Side-chain changes in a minibinder for a C_GCAxxG_C_C family protein

The target is a C_GCAxxG_C_C family protein from Thermodesulfobacteriota.

Target sequence: MPVRSAVHSYTNERLNCAQSILKAFKERNDISSDEISAARKLGGGKADNGTCGALHSALRLLDDPEKKESVRKSFVEVAGSEQCREIRAQNLISCLQCVEVAARFLDKTDR

Starting minibinder: QSEEEEIEIIKEQIVIILRKFDPGQADDLEFLFRNGMEPSLEEVKDMKREFEEIAKEFEEEQQ

Computed backbone of the complex, before any changes:
């Protein structure tokens, strides 16, 4: 249940949005604990150009450019932007909901 | 101060610490604290310690 695992990590395990996605897909995508620890610096909108950490992690776990674009488009449609600052300013969904949504689109697409 | 009051004080401190480097997660945690998340005193102390350590890492990167 990767969506529930991501939300649990974000709310209960002191993991940021980027780490929570990586942790939830750790076994499926063979992600190391070191990669999860390194993703700490991606939270709070610190990924490339202020990208949402949950989206950033979800995109990194996909190899296919068309799947990446599908996930990015679906995420922006729900969240209003890829940038953490803009998502929070628009307040369409919370960062917690961004984690849930990113995990859901990744899980659906990577099947 | 009662245990319940101490928990509430620490919850506020956690949100303040987290807002310095992850405002989105700070807002989410503040909402959860107000809407059914009921951590024990030991849990909030652990959370605070862990977020303080994380905040310290961000400060060191900026020096």
């Amino acid at each position: 249940m990767p969506v529930r695992s991501a939300v649990h990590s974000y709310t209960n395990e002191r993991l940021n949005c980027a780490q929570s996605i990586l942790k939830a897909f750790k076994e499926r995508n063979d992600i190391s604990s070191d990669e999860i620890s390194a993703a700490r610096k991606l939270g709070g909108g610190k990924a490339d150009n202020g990208t949402c950490g949950a989206l950033h992690s979800a995109l990194r776990l996909l190899d296919d450019p068309e799947k990446k674009e599908s996930v990015r488009k679906s995420f922006v449609e729900v969240a209003g932007s890829e940038q953490c600052r803009e998502i929070r300013a628009q307040n369409l969904i919370s960062c917690l909901q961004c984690v849930e949504v990113a995990a859901r689109f990744l899980d659906k697409t990577d099947r | 101060q009662s245990e319940e009051e101490e928990i509430e004080i620490i919850k506020e401190q956690i949100v303040i610490i987290l807002r310095k480097f992850d405002p989105g997660q700070a807002d989410d945690l503040e909402f959860l604290f107000r809407n059914g998340m009921e951590p024990s005193l030991e849990e909030v102390k652990d959370m605070k310690r862990e977020f303080e350590e994380i905040a310290k890492e961000f400060e060191e990167e900026q020096q």

All structures and binding outcomes described here come from a structure prediction model, not from measurement.

The first step makes P23G and G24E in the binder's second helix and M47F in its third. The variant is far less likely to bind, by the model. Originally, P23 rests against target R88, G24 grazes target Y10, R88 and C95, and M47 lies against target R14. The variant has no reliable placement, so the responsible change is unclear, and the starting design remains the running best.

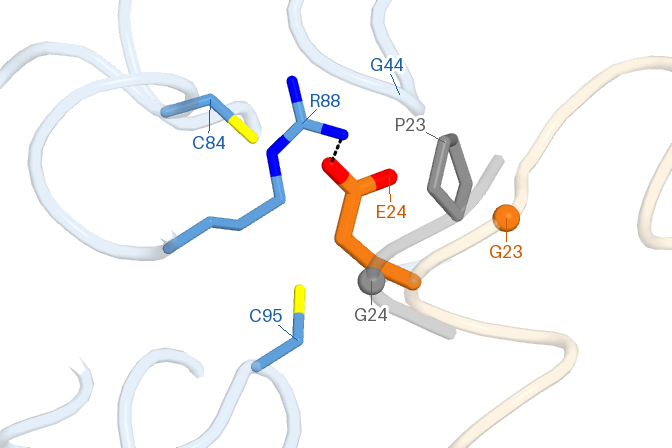
G24E and P23G near target G44, C84, R88 and C95, with old side chains gray, new ones orange and target residues blue. Here and below, any dashes link polar atoms that lie close in one sampled model; some don't hold up in repeat predictions, and the text doesn't count them.

G24D, paired with E57Q in the third helix, is predicted to impair binding and is dropped. The aspartate presses on target R88 and C95, which glycine only brushes, while position 57 loses a faint contact with target R40. A side chain at 24 may crowd a close approach.

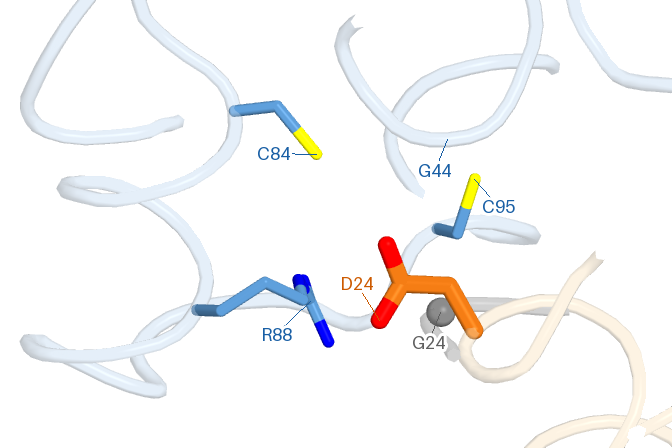
G24D beside target G44, C84, R88 and C95.

The next step removes negative charges with E4Q in the first helix, E38N in a loop and E43Q in the third helix. The set is predicted to be tolerated, without a gain, and is not kept. None of these positions holds a steady target contact before or after.

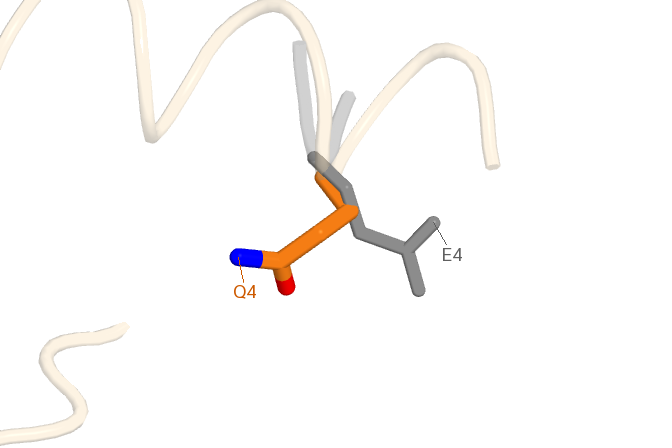
E4Q, with no target residue close enough to draw.

With Q25F in the second helix and E50R and F58I in the third, predicted affinity decreases sharply. In the running best, Q25 lies on target Y10 and hydrogen-bonds to the backbone of target Y10 and L15, E50 forms a salt bridge with target R14, and F58 touches target K41. No dependable pose remains. Phenylalanine cannot make those hydrogen bonds, and arginine could repel R14, so either might contribute.

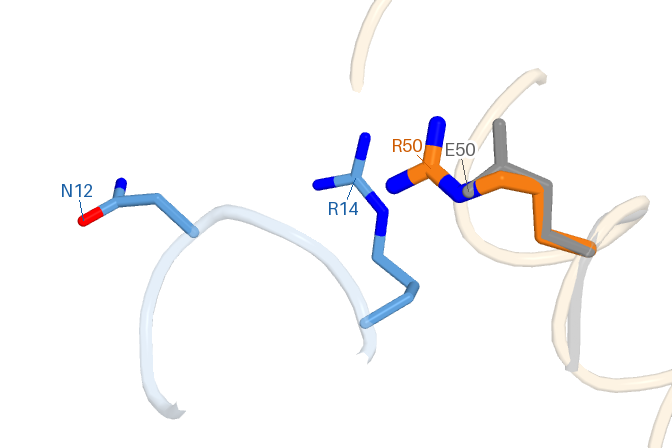
E50R near target N12 and R14, with the variant laid onto the earlier pose.

E50V and I54A, both in the third helix, leave predicted affinity about the same and are not adopted. V50 still touches target R14, and A54 still touches target R40. The salt bridge from position 50 disappears, as does the hydrogen bond from binder Q25 to target Y10, but binder D46 now pairs with R14. A neighbouring acid can apparently take over.

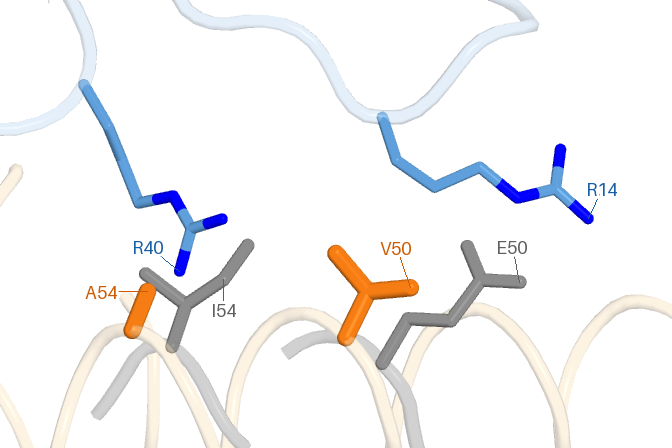
E50V and I54A beside target R14 and R40.

Swapping those acids, through D46E and E50D, is predicted to stabilize the complex, and this variant becomes the running best. D46 has no steady contact, whereas the longer E46 reaches target R14 to form a salt bridge. The shorter D50 preserves both packing and charge pairing with R14. Sharing the arginine between the acids plausibly explains the gain.

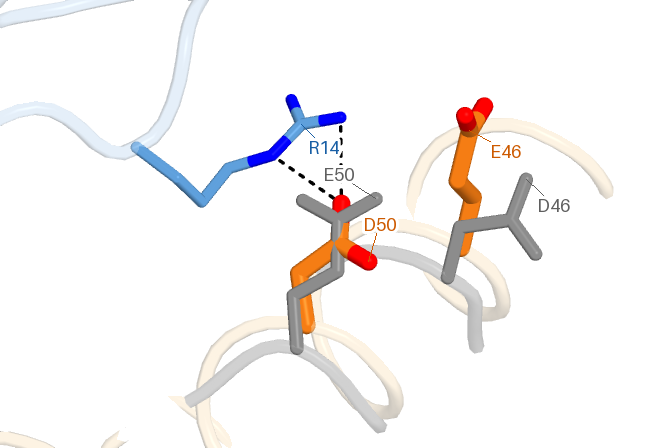
E50D and D46E around target R14.

F51Y and F58L, further along the third helix, are predicted to improve binding and are both carried forward. Tyrosine lies against target R14 as phenylalanine does, and leucine keeps the contacts with target R40 and K41, whose long aliphatic stems suit a nonpolar neighbour. With the partners unchanged, the contacts do not explain the gain.

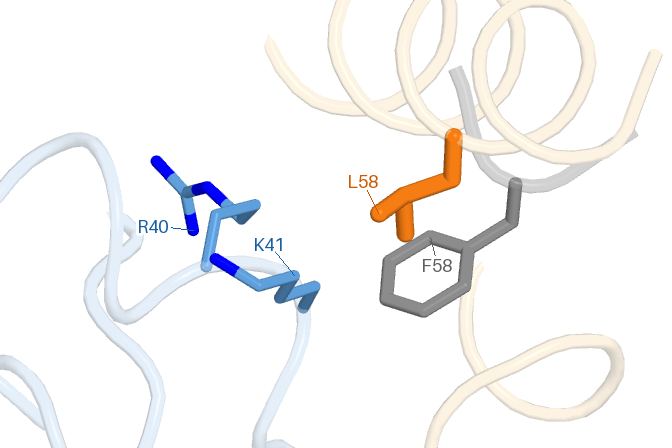
F58L beside target R40 and K41.

Combining S40T, in a binder loop, with Y51F and L58E is predicted to be damaging, so the running best stands. Position 40 stays clear of the target, and F51 still meets target R14. E58 keeps target R40 and gains a salt bridge with target K46, but gives up target K41, while binder D22 leaves target G44. The new charge pair seemingly cannot offset the other differences.

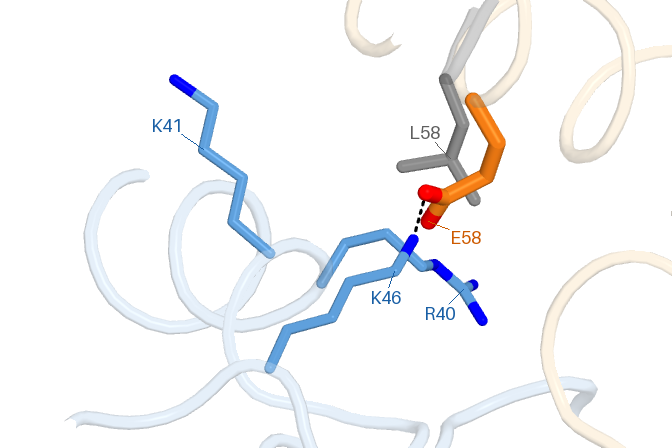
L58E near target R40, K41 and K46.

Q25E with D50E makes the design much less likely to bind, by the model, and no credible pose emerges. Glutamate at 50 already pairs with target R14 in the starting design, so suspicion falls on position 25. A carboxylate resembles the glutamine amide in shape, but it cannot donate hydrogen bonds to the target backbone around Y10 and L15.

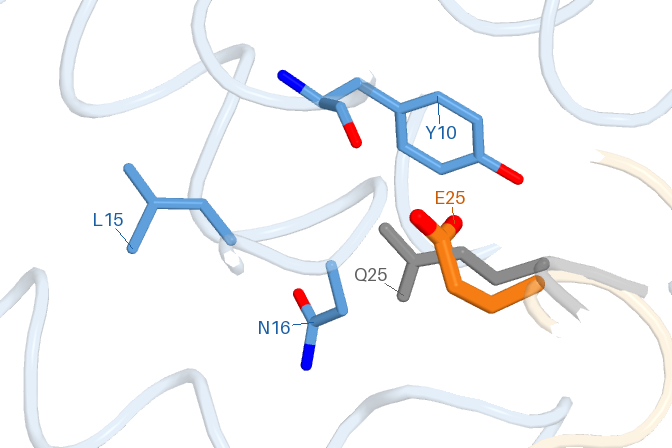
Q25E near target Y10, L15 and N16, with the variant laid onto the earlier pose.

P23Q and Q25L are predicted to destabilize the complex severely, leaving the binder without a settled position. P23 only skims target R88 in the running best, though its rigid ring may shape the start of the helix. Leucine at 25 could cover target Y10 but offers no polar group to the target backbone.

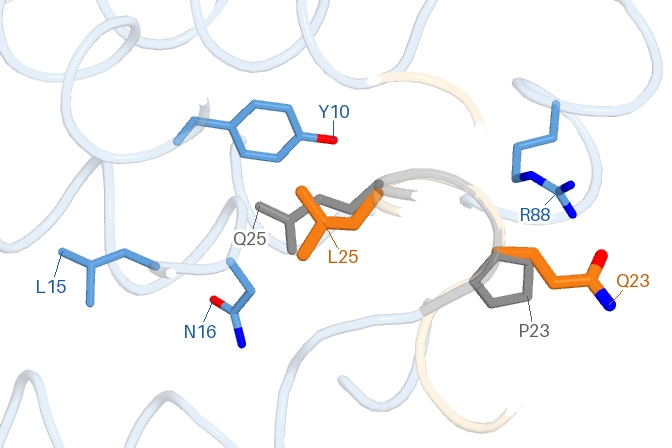
Q25L and P23Q near target Y10, L15, N16 and R88, with the variant laid onto the earlier pose.

With Q1M at the N-terminus, S40T and M47R, predicted affinity increases, and all three changes enter the running best. Positions 1 and 40 make no steady target contact. R47 retains methionine's packing on target R14 and adds a hydrogen bond to the backbone of target T11. This bond is the likeliest source of the gain, despite the like charges now close together, which the nearby binder acids may soften.

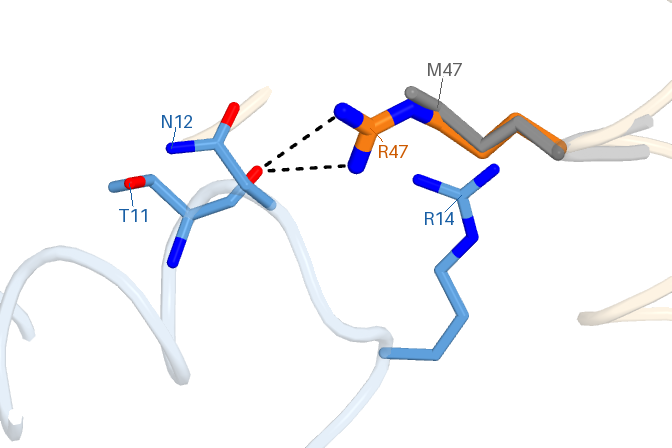
M47R beside target T11, N12 and R14.

E43G, E46Q and R47M, all in the third helix, are predicted to impair binding and are discarded. E43 and E46 only graze target R14 in the running best; Q46 still does, while G43 does not. M47 touches R14 but lacks the bond to target T11, and binder D50 stops packing on R14. The result fits a useful role for R47, without isolating it.

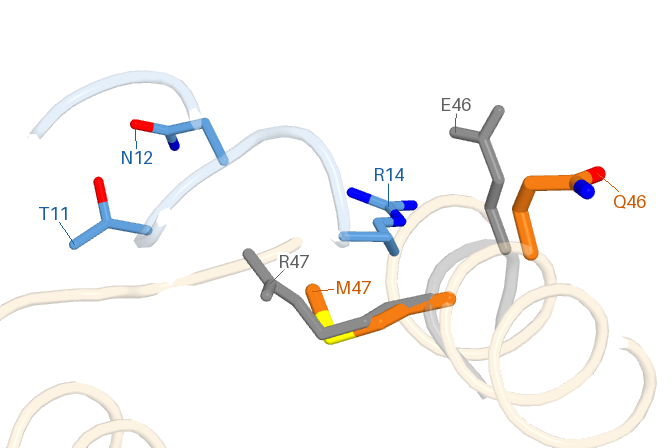
R47M and E46Q near target T11, N12 and R14.

Pairing R47M with I54L is predicted to be highly damaging. The bond to target T11 again disappears. L54 still meets target R40, but binder L58 loses that contact, and binder D27 loses its salt bridge with target R88. Binder D22, P23 and E57 gain contacts with target G44, R88 and R40, respectively, suggesting a shifted fit that fails to compensate.

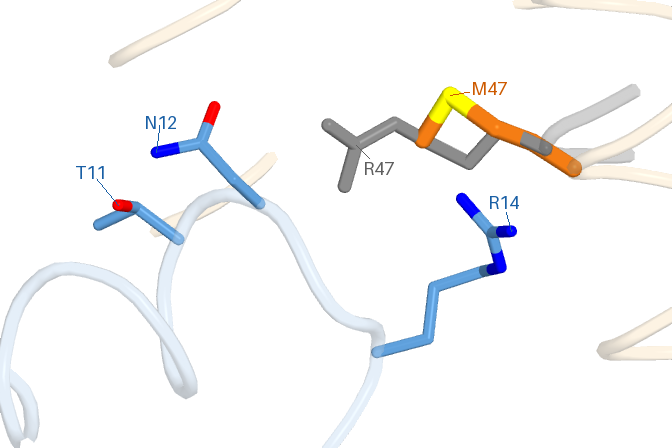
R47M beside target T11, N12 and R14.

Under P23Q, G24V and R47Q, predicted affinity falls steeply. Q47 touches target R14 without bonding to target T11, and Q23 merely brushes target R88. V24 presses on target G44, R88 and C95, while binder D28 loses its packing on target C95 and L96. Although binder I54 gains contact with R14, the valine may be levering the second helix from its seat.

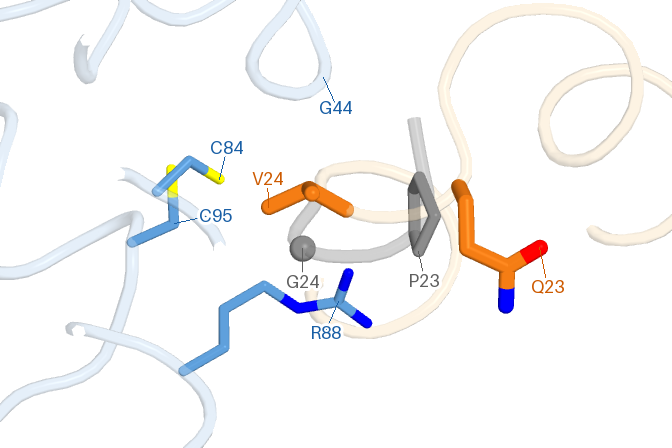
G24V and P23Q near target G44, C84, R88 and C95.

D22S, in the loop before the second helix, and D50Y are predicted to destabilize the complex greatly. D22 has only glancing contacts with target N16, G43 and G44, whereas D50 pairs with target R14. The variant has no trustworthy pose. Since valine was tolerated at 50 in an earlier background, the bulk of tyrosine or the loop change may matter beyond the lost charge.

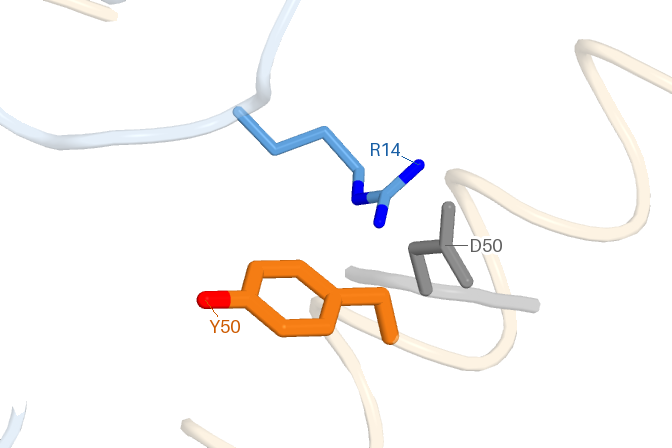
D50Y beside target R14.

Q25V with L58Q is predicted to impair binding heavily, and the model cannot place the binder with confidence. Valine lacks the amide that bonds to target Y10 and L15, and glutamine puts a polar group where leucine covers target R40 and K41. Either could be costly.

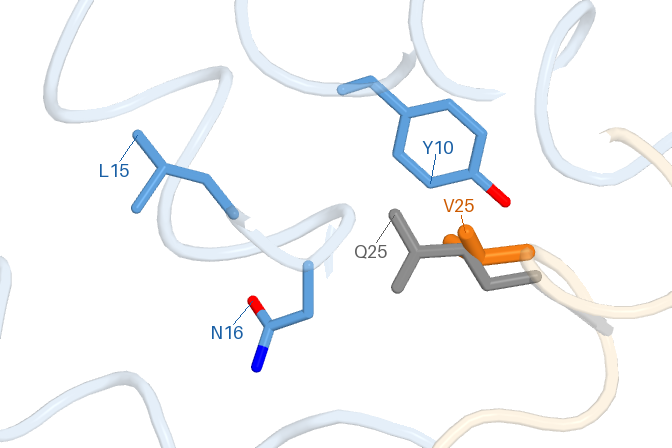
Q25V near target Y10, L15 and N16, with the variant laid onto the earlier pose.

G24D and L58D yield a design far less likely to bind, by the model, again without a reliable pose. Aspartate adds bulk where glycine approaches target R88 and C95, and at 58 it probably covers the stems of target R40 and K41 poorly. The running best is unchanged.

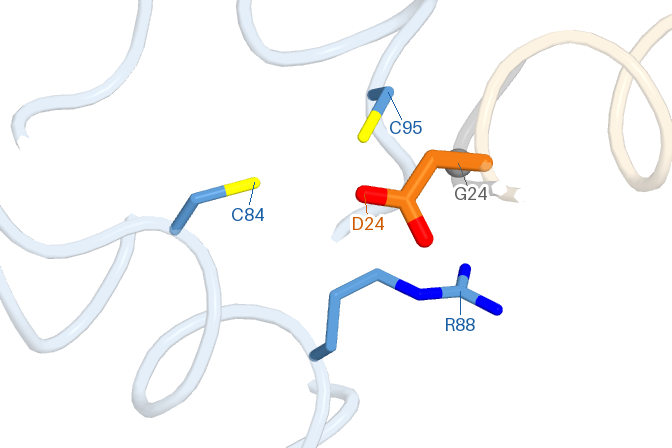
G24D near target C84, R88 and C95.

The best design overall carries Q1M, S40T, D46E, M47R, E50D, F51Y and F58L. It is far more likely to bind than the starting design, by the model, and its interface is predicted with confidence.

Final sequence: MSEEEEIEIIKEQIVIILRKFDPGQADDLEFLFRNGMEPTLEEVKERKRDYEEIAKELEEEQQ

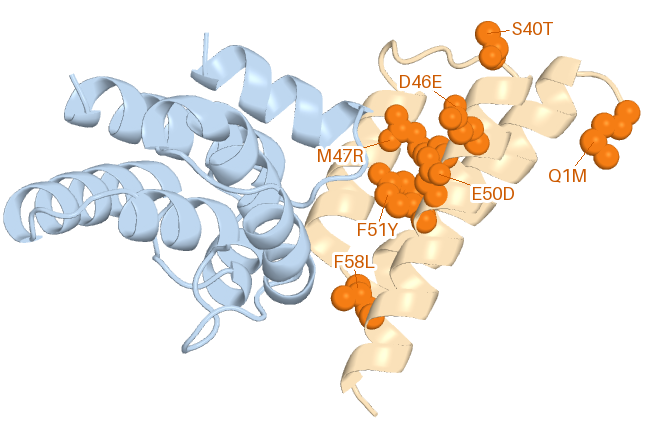
The final complex, with the target pale blue, the binder pale orange and side chains that differ from the start as orange spheres.

On the binder's second helix, the predictions favor glutamine at 25, packing on target Y10 and bonding to the backbone of target Y10 and L15. Every variant replacing it loses a reliable pose, although it is never changed alone. Binder D27 pairs with target R88, D28 hydrogen-bonds to target Y10 and the L96 backbone while packing on Y10, C95 and L96, and L32 covers target T11; these three positions are untested. Variants that replace P23 or put a side chain at G24 all fare worse in the model.

On the third helix, the predictions favor surrounding target R14 with acids at 46 and 50, preferably glutamate and aspartate, an aromatic ring at 51, and an arginine at 47 that reaches the target T11 backbone. Target R40 and K41 appear best served by nonpolar packing from isoleucine at 54 and leucine at 58. The same predictions argue against losing R47, placing a large residue at 50, or making 58 polar or acidic, even when that creates a salt bridge.